Substitutions in a minibinder against a Flavobacterium T9SS type A sorting domain-containing protein

Target sequence: HPEYVGIIWNSFLSNDSFELENTISIYPNPTINNEVYVSTATELKSIVLYNINGQIIQEIKNPSKVNDVYKVSDLPKGFYLMQLATENASTTKKIIVN

Starting minibinder: SPEKFTMKEIEEMMDYVFDAQLGKVKVSKEEYKEMYDKAAERYKNYKGDNKDLVKMGLDPLKKIINQ

Every structure described here was computed, and every gain, loss or tie is a prediction rather than a measurement.

1. The first step put alanine in place of Phe18 and glutamate in place of Asp52. Phe18, on the binder's first helix, lay against target Ile52, Phe79, Tyr80 and Leu81, while Asp52, on the third, grazed target Lys77. Predicted binding was reduced, and no reliable pose emerged. Removing a ring from that hydrophobic patch was the likelier cause.

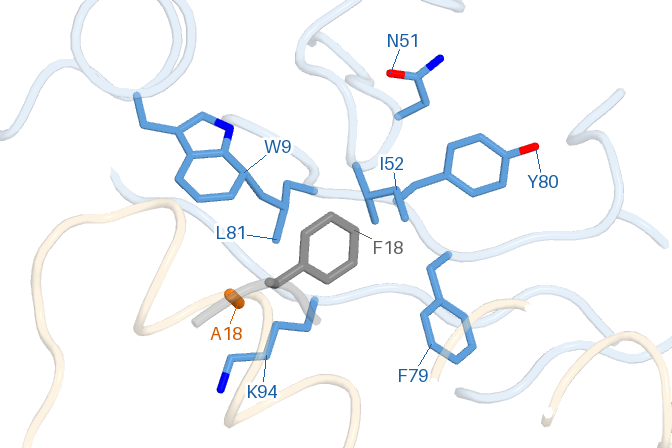
Alanine (orange) in place of Phe18 (gray), with target residues including Ile52, Phe79 and Leu81 in blue. Each close-up shows one of several predicted models, with close polar atoms joined by dashes; the description keeps to bonds found in a majority of the models.

2. Glycine went in place of Val17, which touched target Ile52, and serine in place of Leu53, which rested on target Phe79, Ile96 and Asn98. The calculation disfavored the pair and could not place the binder with confidence. Both substitutions removed nonpolar surface, and glycine also tends to loosen a helix, so either could have been responsible.

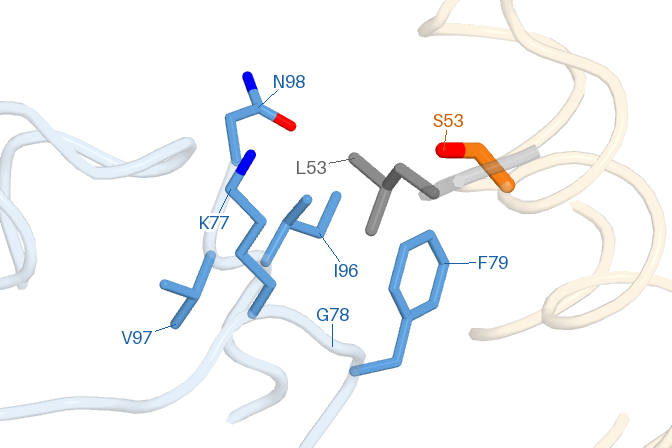
Serine in place of Leu53, near target Phe79, Ile96 and Asn98.

3. Next came aspartate in place of Phe18, the ring on the hydrophobic patch, and leucine in place of Gly57, a third-helix residue that scarcely reached target Phe79. This variant was expected to be a weaker binder. Its pose was uncertain, but a carboxylate among nonpolar side chains would probably be costly to bury.

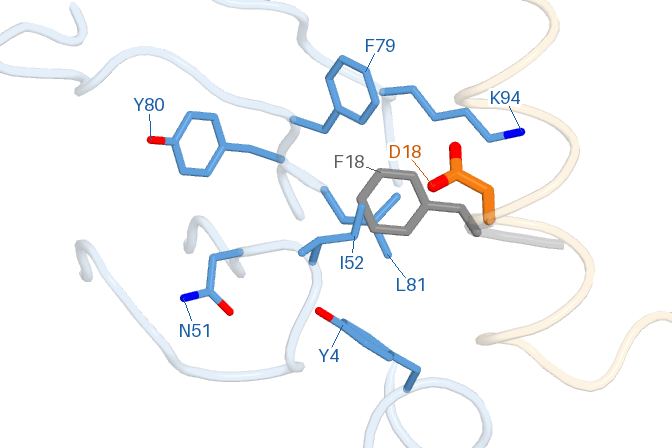
Aspartate in place of Phe18, overlaid on the earlier pose near target Ile52, Phe79 and Leu81.

4. This step tried aspartate in place of Asn50, a loop residue brushing target Asn98, and glutamine in place of Met56, which leaned on target Lys77. Predicted binding was essentially unchanged, and the starting design remained the running best. Asp50 stayed peripheral, while Gln56 hydrogen-bonded to the backbone of Lys77, perhaps making up for the lost packing.

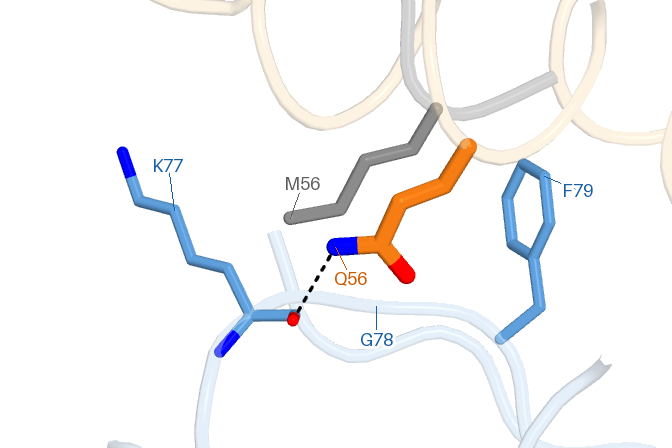
Glutamine in place of Met56, beside target Lys77, Gly78 and Phe79.

5. Leucine was put in place of Met14, and glutamate in place of Asn50 at the interface's edge. Met14 reached from the first helix across target Phe79, Lys94, Ile95 and Ile96. Predicted affinity was lower, with no dependable pose. Since position 50 had just tolerated an acid, I suspect that branched leucine could not follow methionine's slender path over the target's strands.

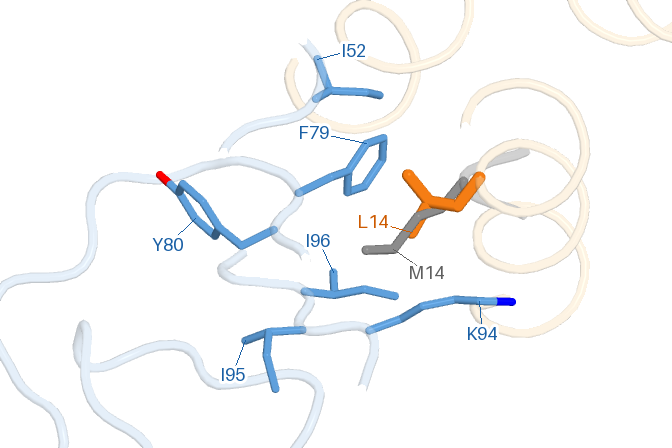
Leucine in place of Met14, near target Phe79, Lys94, Ile95 and Ile96.

6. Tyrosine in place of Gln21 was combined with glutamate in place of Leu53. Gln21 touched target His1 and Ile52 and hydrogen-bonded to the latter's backbone; Leu53 covered target Phe79, Ile96 and Asn98. The variant was predicted to bind more weakly, and its placement was unresolved. Charge at position 53 plausibly hurt, though tyrosine may also have forfeited the hydrogen bond.

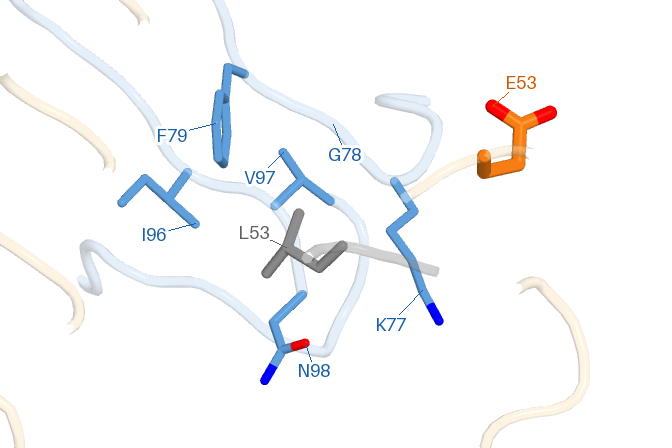
Glutamate in place of Leu53, overlaid on the earlier pose near target Phe79, Ile96 and Asn98.

7. Glutamine went in place of Met14, over the target's strands, and glutamate in place of Gln21, next to target Ile52. The calculation disfavored this combination and gave no trustworthy pose. Glutamine has roughly methionine's reach but is polar, and glutamate cannot donate a hydrogen bond as the amide could, so there were two reasonable explanations.

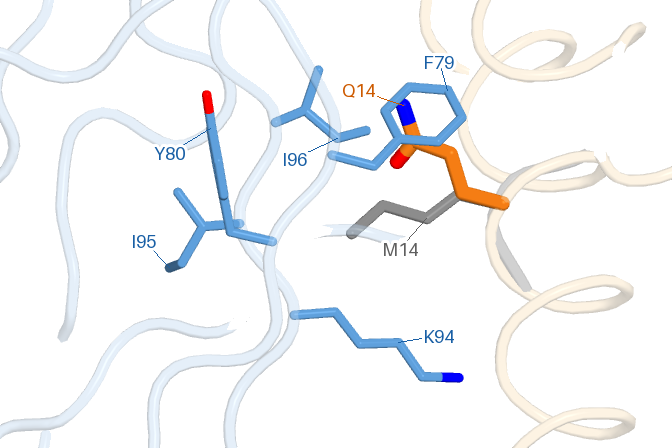
Glutamine in place of Met14, overlaid on the earlier pose near target Phe79, Lys94 and Ile96.

8. The substitutions here were methionine in place of Val17, which met target Ile52, and phenylalanine in place of Leu22, which met target Tyr4 and Ile8. Predicted affinity stayed about level, and neither was kept. Met17 extended to target Phe79 as well as Ile52, Phe22 moved over to target Gly54, and binder Gln21 lost its backbone hydrogen bond. Gains and losses may have cancelled.

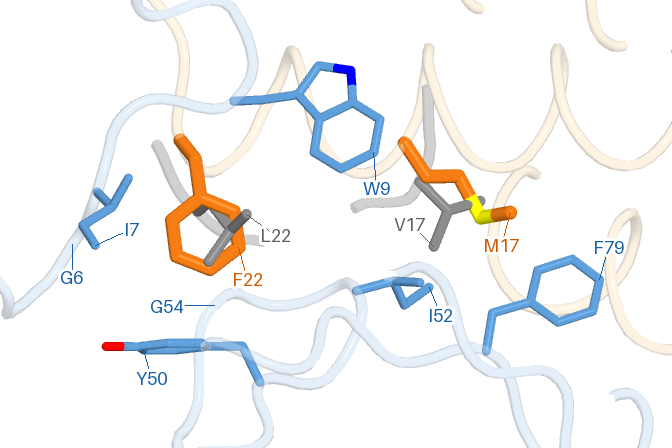
Phenylalanine in place of Leu22 and methionine in place of Val17, with the old binder overlaid on the new pose near target Ile52, Gly54 and Phe79.

9. Arginine was tried in place of Glu11, which lay on target Ile96, together with lysine in place of Gln21, the partner of target His1 and Ile52. Predicted binding improved, and this became the running best. Arg11 still lay on Ile96, now joined by binder Met7, while Lys21 touched target Tyr4 and the backbone hydrogen bond was not seen. The added positive charge formed no salt bridge, and the contacts did not clearly explain the gain.

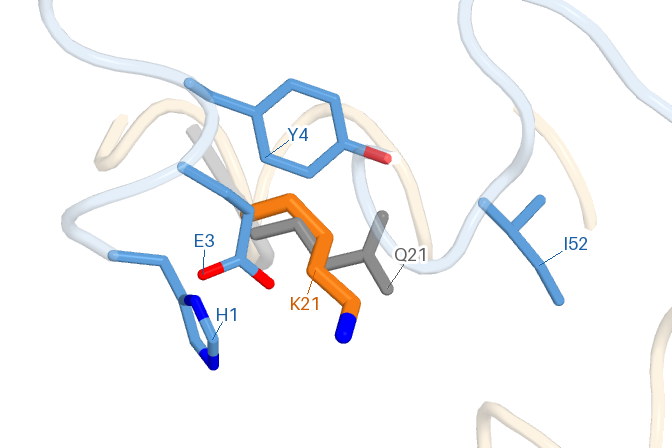
Lysine in place of Gln21, near target His1, Glu3, Tyr4 and Ile52.

10. On that background, glutamine went in place of Arg11, against target Ile96, and leucine in place of Gly57, just within reach of target Phe79. The result was expected to be a much stronger binder and took over as the running best. Gln11 kept the Ile96 contact, and Leu57 settled onto Phe79. Binder Met56 also gained Phe79, and binder Asp52 and Leu53 closed on target Lys77, although Lys21 left target Tyr4. Leucine probably filled a gap and steadied the third helix, but its effect was not separated from glutamine's. Its presence in step 3 suggests that it could not offset aspartate at position 18.

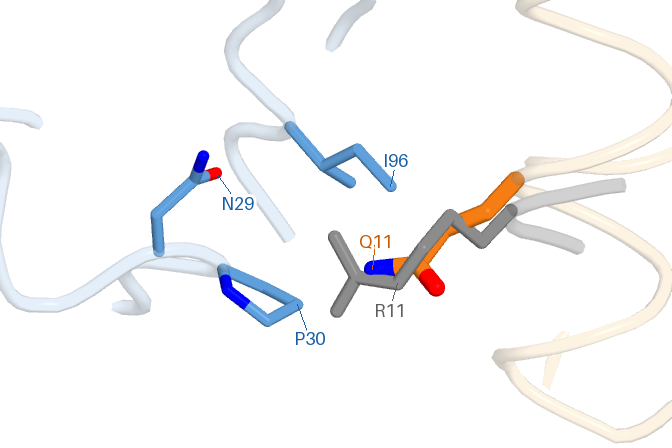
Glutamine in place of Arg11, near target Asn29, Pro30 and Ile96.

11. Histidine in place of Met7 came with methionine in place of Leu22. In the running best, Met7 sat on target Pro30 and Ile96, and Leu22 on target Leu81. The calculation disfavored the change. Both new residues kept those partners, and His7 added a hydrogen bond to target Asn29, so the contacts left the loss unexplained. A polar ring may suit that nonpolar spot less well.

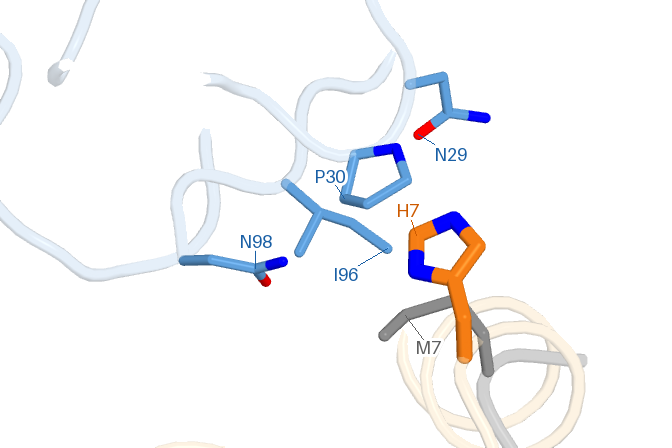
Histidine in place of Met7, near target Asn29, Pro30 and Ile96.

12. This step put histidine in place of Ala20, on the first helix, and valine in place of Tyr43, on the second. Neither original residue had a persistent contact with the target. Predicted binding was much the same, and the running best stood. The replacements did not engage the target either, which presumably explains the tolerance.

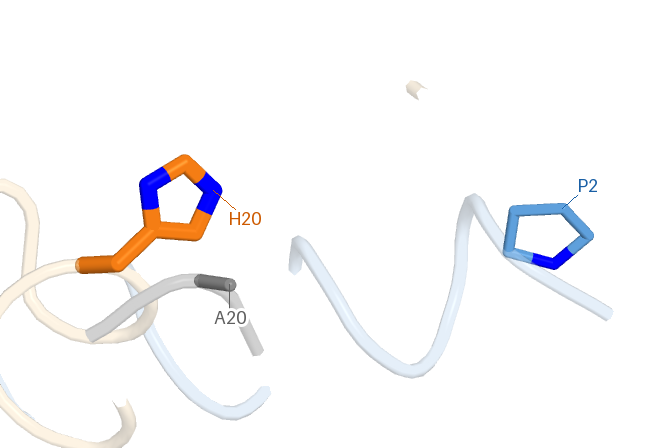
Histidine in place of Ala20, with target Pro2.

13. Tryptophan went in place of Met14, which spanned target Phe79, Lys94 and Ile96, and isoleucine in place of Lys21, which in the running best hydrogen-bonded to the backbone of target Ile52. Predicted affinity was far lower, and the pose shifted. Trp14 additionally reached target Ile52 and Tyr80, while Ile21 traded the hydrogen bond for contact with target Trp9. Binder Phe18 came off Phe79, and new contacts elsewhere, including a salt bridge from binder Lys24 to target Asp16, did not compensate. The bulky indole may have crowded Phe18 out of position.

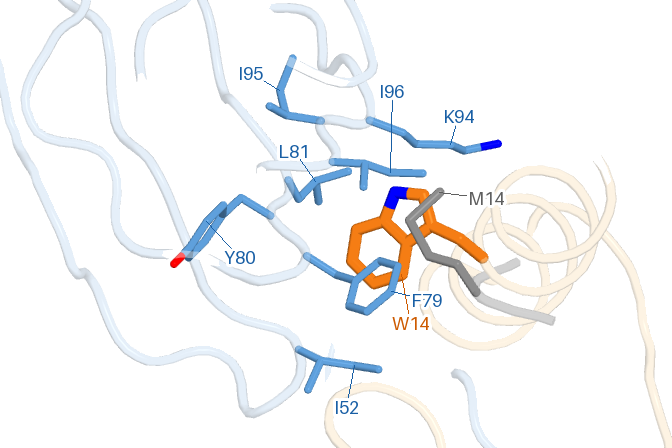
Tryptophan in place of Met14, near target Ile52, Phe79, Tyr80, Lys94 and Ile96.

14. Serine in place of Met56 was paired with tyrosine in place of Leu57. Both original residues rested on target Phe79, and Met56 also on target Lys77. The variant was predicted to bind much more weakly. Ser56 and Tyr57 only skimmed Phe79, binder Asp52 and Leu53 lost Lys77, and binder Met7 slid from target Ile96 to Asn98. Serine was probably too short and tyrosine too large to keep the helix seated.

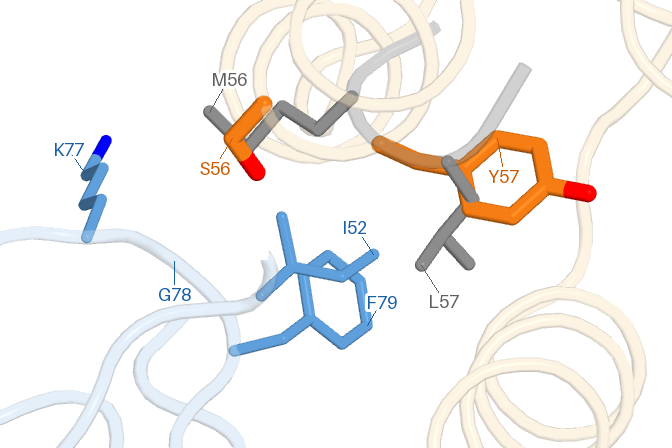
Serine in place of Met56 and tyrosine in place of Leu57, near target Lys77, Gly78 and Phe79.

15. Glutamine was placed at two sites: in place of Lys21, bonded to the backbone of target Ile52, and in place of Met56, against target Lys77 and Phe79. The calculation showed no clear preference, so the running best was retained. Gln21 kept the hydrogen bond and touched target Ile7, while Gln56 bonded to the Lys77 backbone and still covered Phe79. Both sites apparently accepted a long polar side chain.

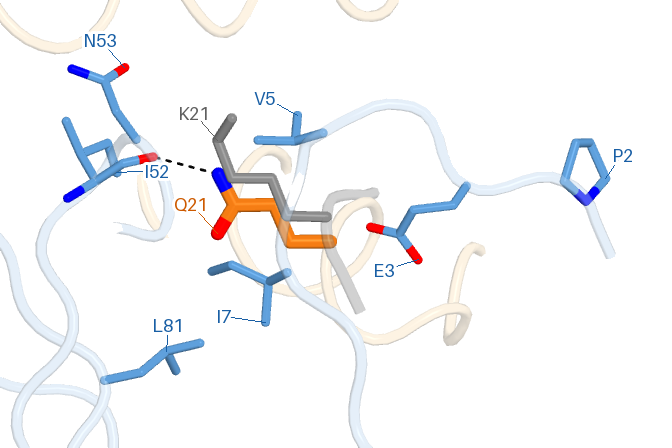
Glutamine in place of Lys21, near target Ile7 and Ile52.

16. Glutamate went in place of Asp15, which formed a salt bridge with target Lys94, and tyrosine in place of Leu57, on target Phe79. Predicted binding was sharply reduced. Glu15 touched Lys94 without the salt bridge, Tyr57 again made only glancing contact with Phe79, and binder Met14 lost Lys94 and Ile96. Binder Met7 slid as in step 14. Tyrosine, common to both steps, was the likeliest culprit, though the lost ion pair may have contributed.

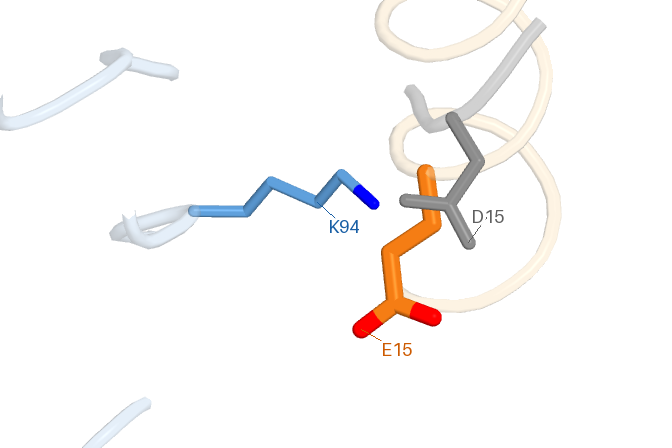
Glutamate in place of Asp15, beside target Lys94.

The best design overall came from step 10, with glutamine in place of Glu11, lysine in place of Gln21 and leucine in place of Gly57. Its interface was modelled with confidence, and it was predicted to bind far more tightly than the starting design.

Final sequence: SPEKFTMKEIQEMMDYVFDAKLGKVKVSKEEYKEMYDKAAERYKNYKGDNKDLVKMLLDPLKKIINQ

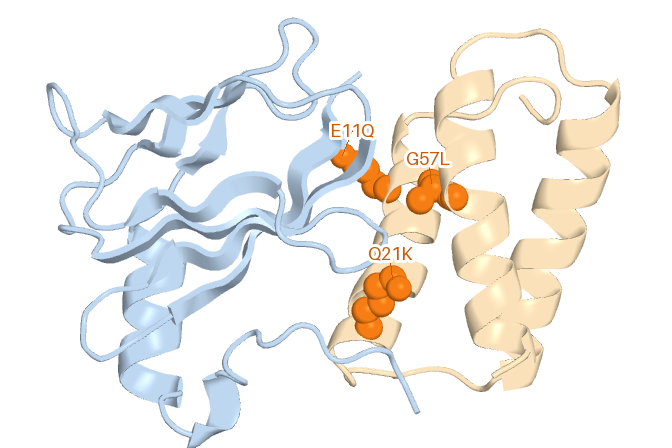
The final complex, with the target pale blue, the binder pale orange and the side chains that differ from the start as orange spheres.

The predictions favored a binder that surrounded target Phe79 and neighboring Ile52, Leu81 and Ile96 with well-fitted nonpolar side chains. On the binder's first helix, that meant an aromatic ring at 18 and slender methionine at 14, supported by Met7, Ile10 and Val17. On the third, it meant leucine at 53 and 57, with a long side chain, methionine or glutamine, at 56. Around this core, the best model paired binder Asp15 and Asp19 with target Lys94, and binder Asp52 with target Lys77. Glutamine suited position 11, and either lysine or glutamine at 21 could hydrogen-bond to the backbone of target Ile52.

Because substitutions came in pairs, the individual cautions are inferences. The calculations argued against small or acidic residues at 18 and 53, against branching, polarity or bulk at 14, and against tyrosine at 57. Extra contacts were of little predicted value when they came at the expense of the packing on Phe79.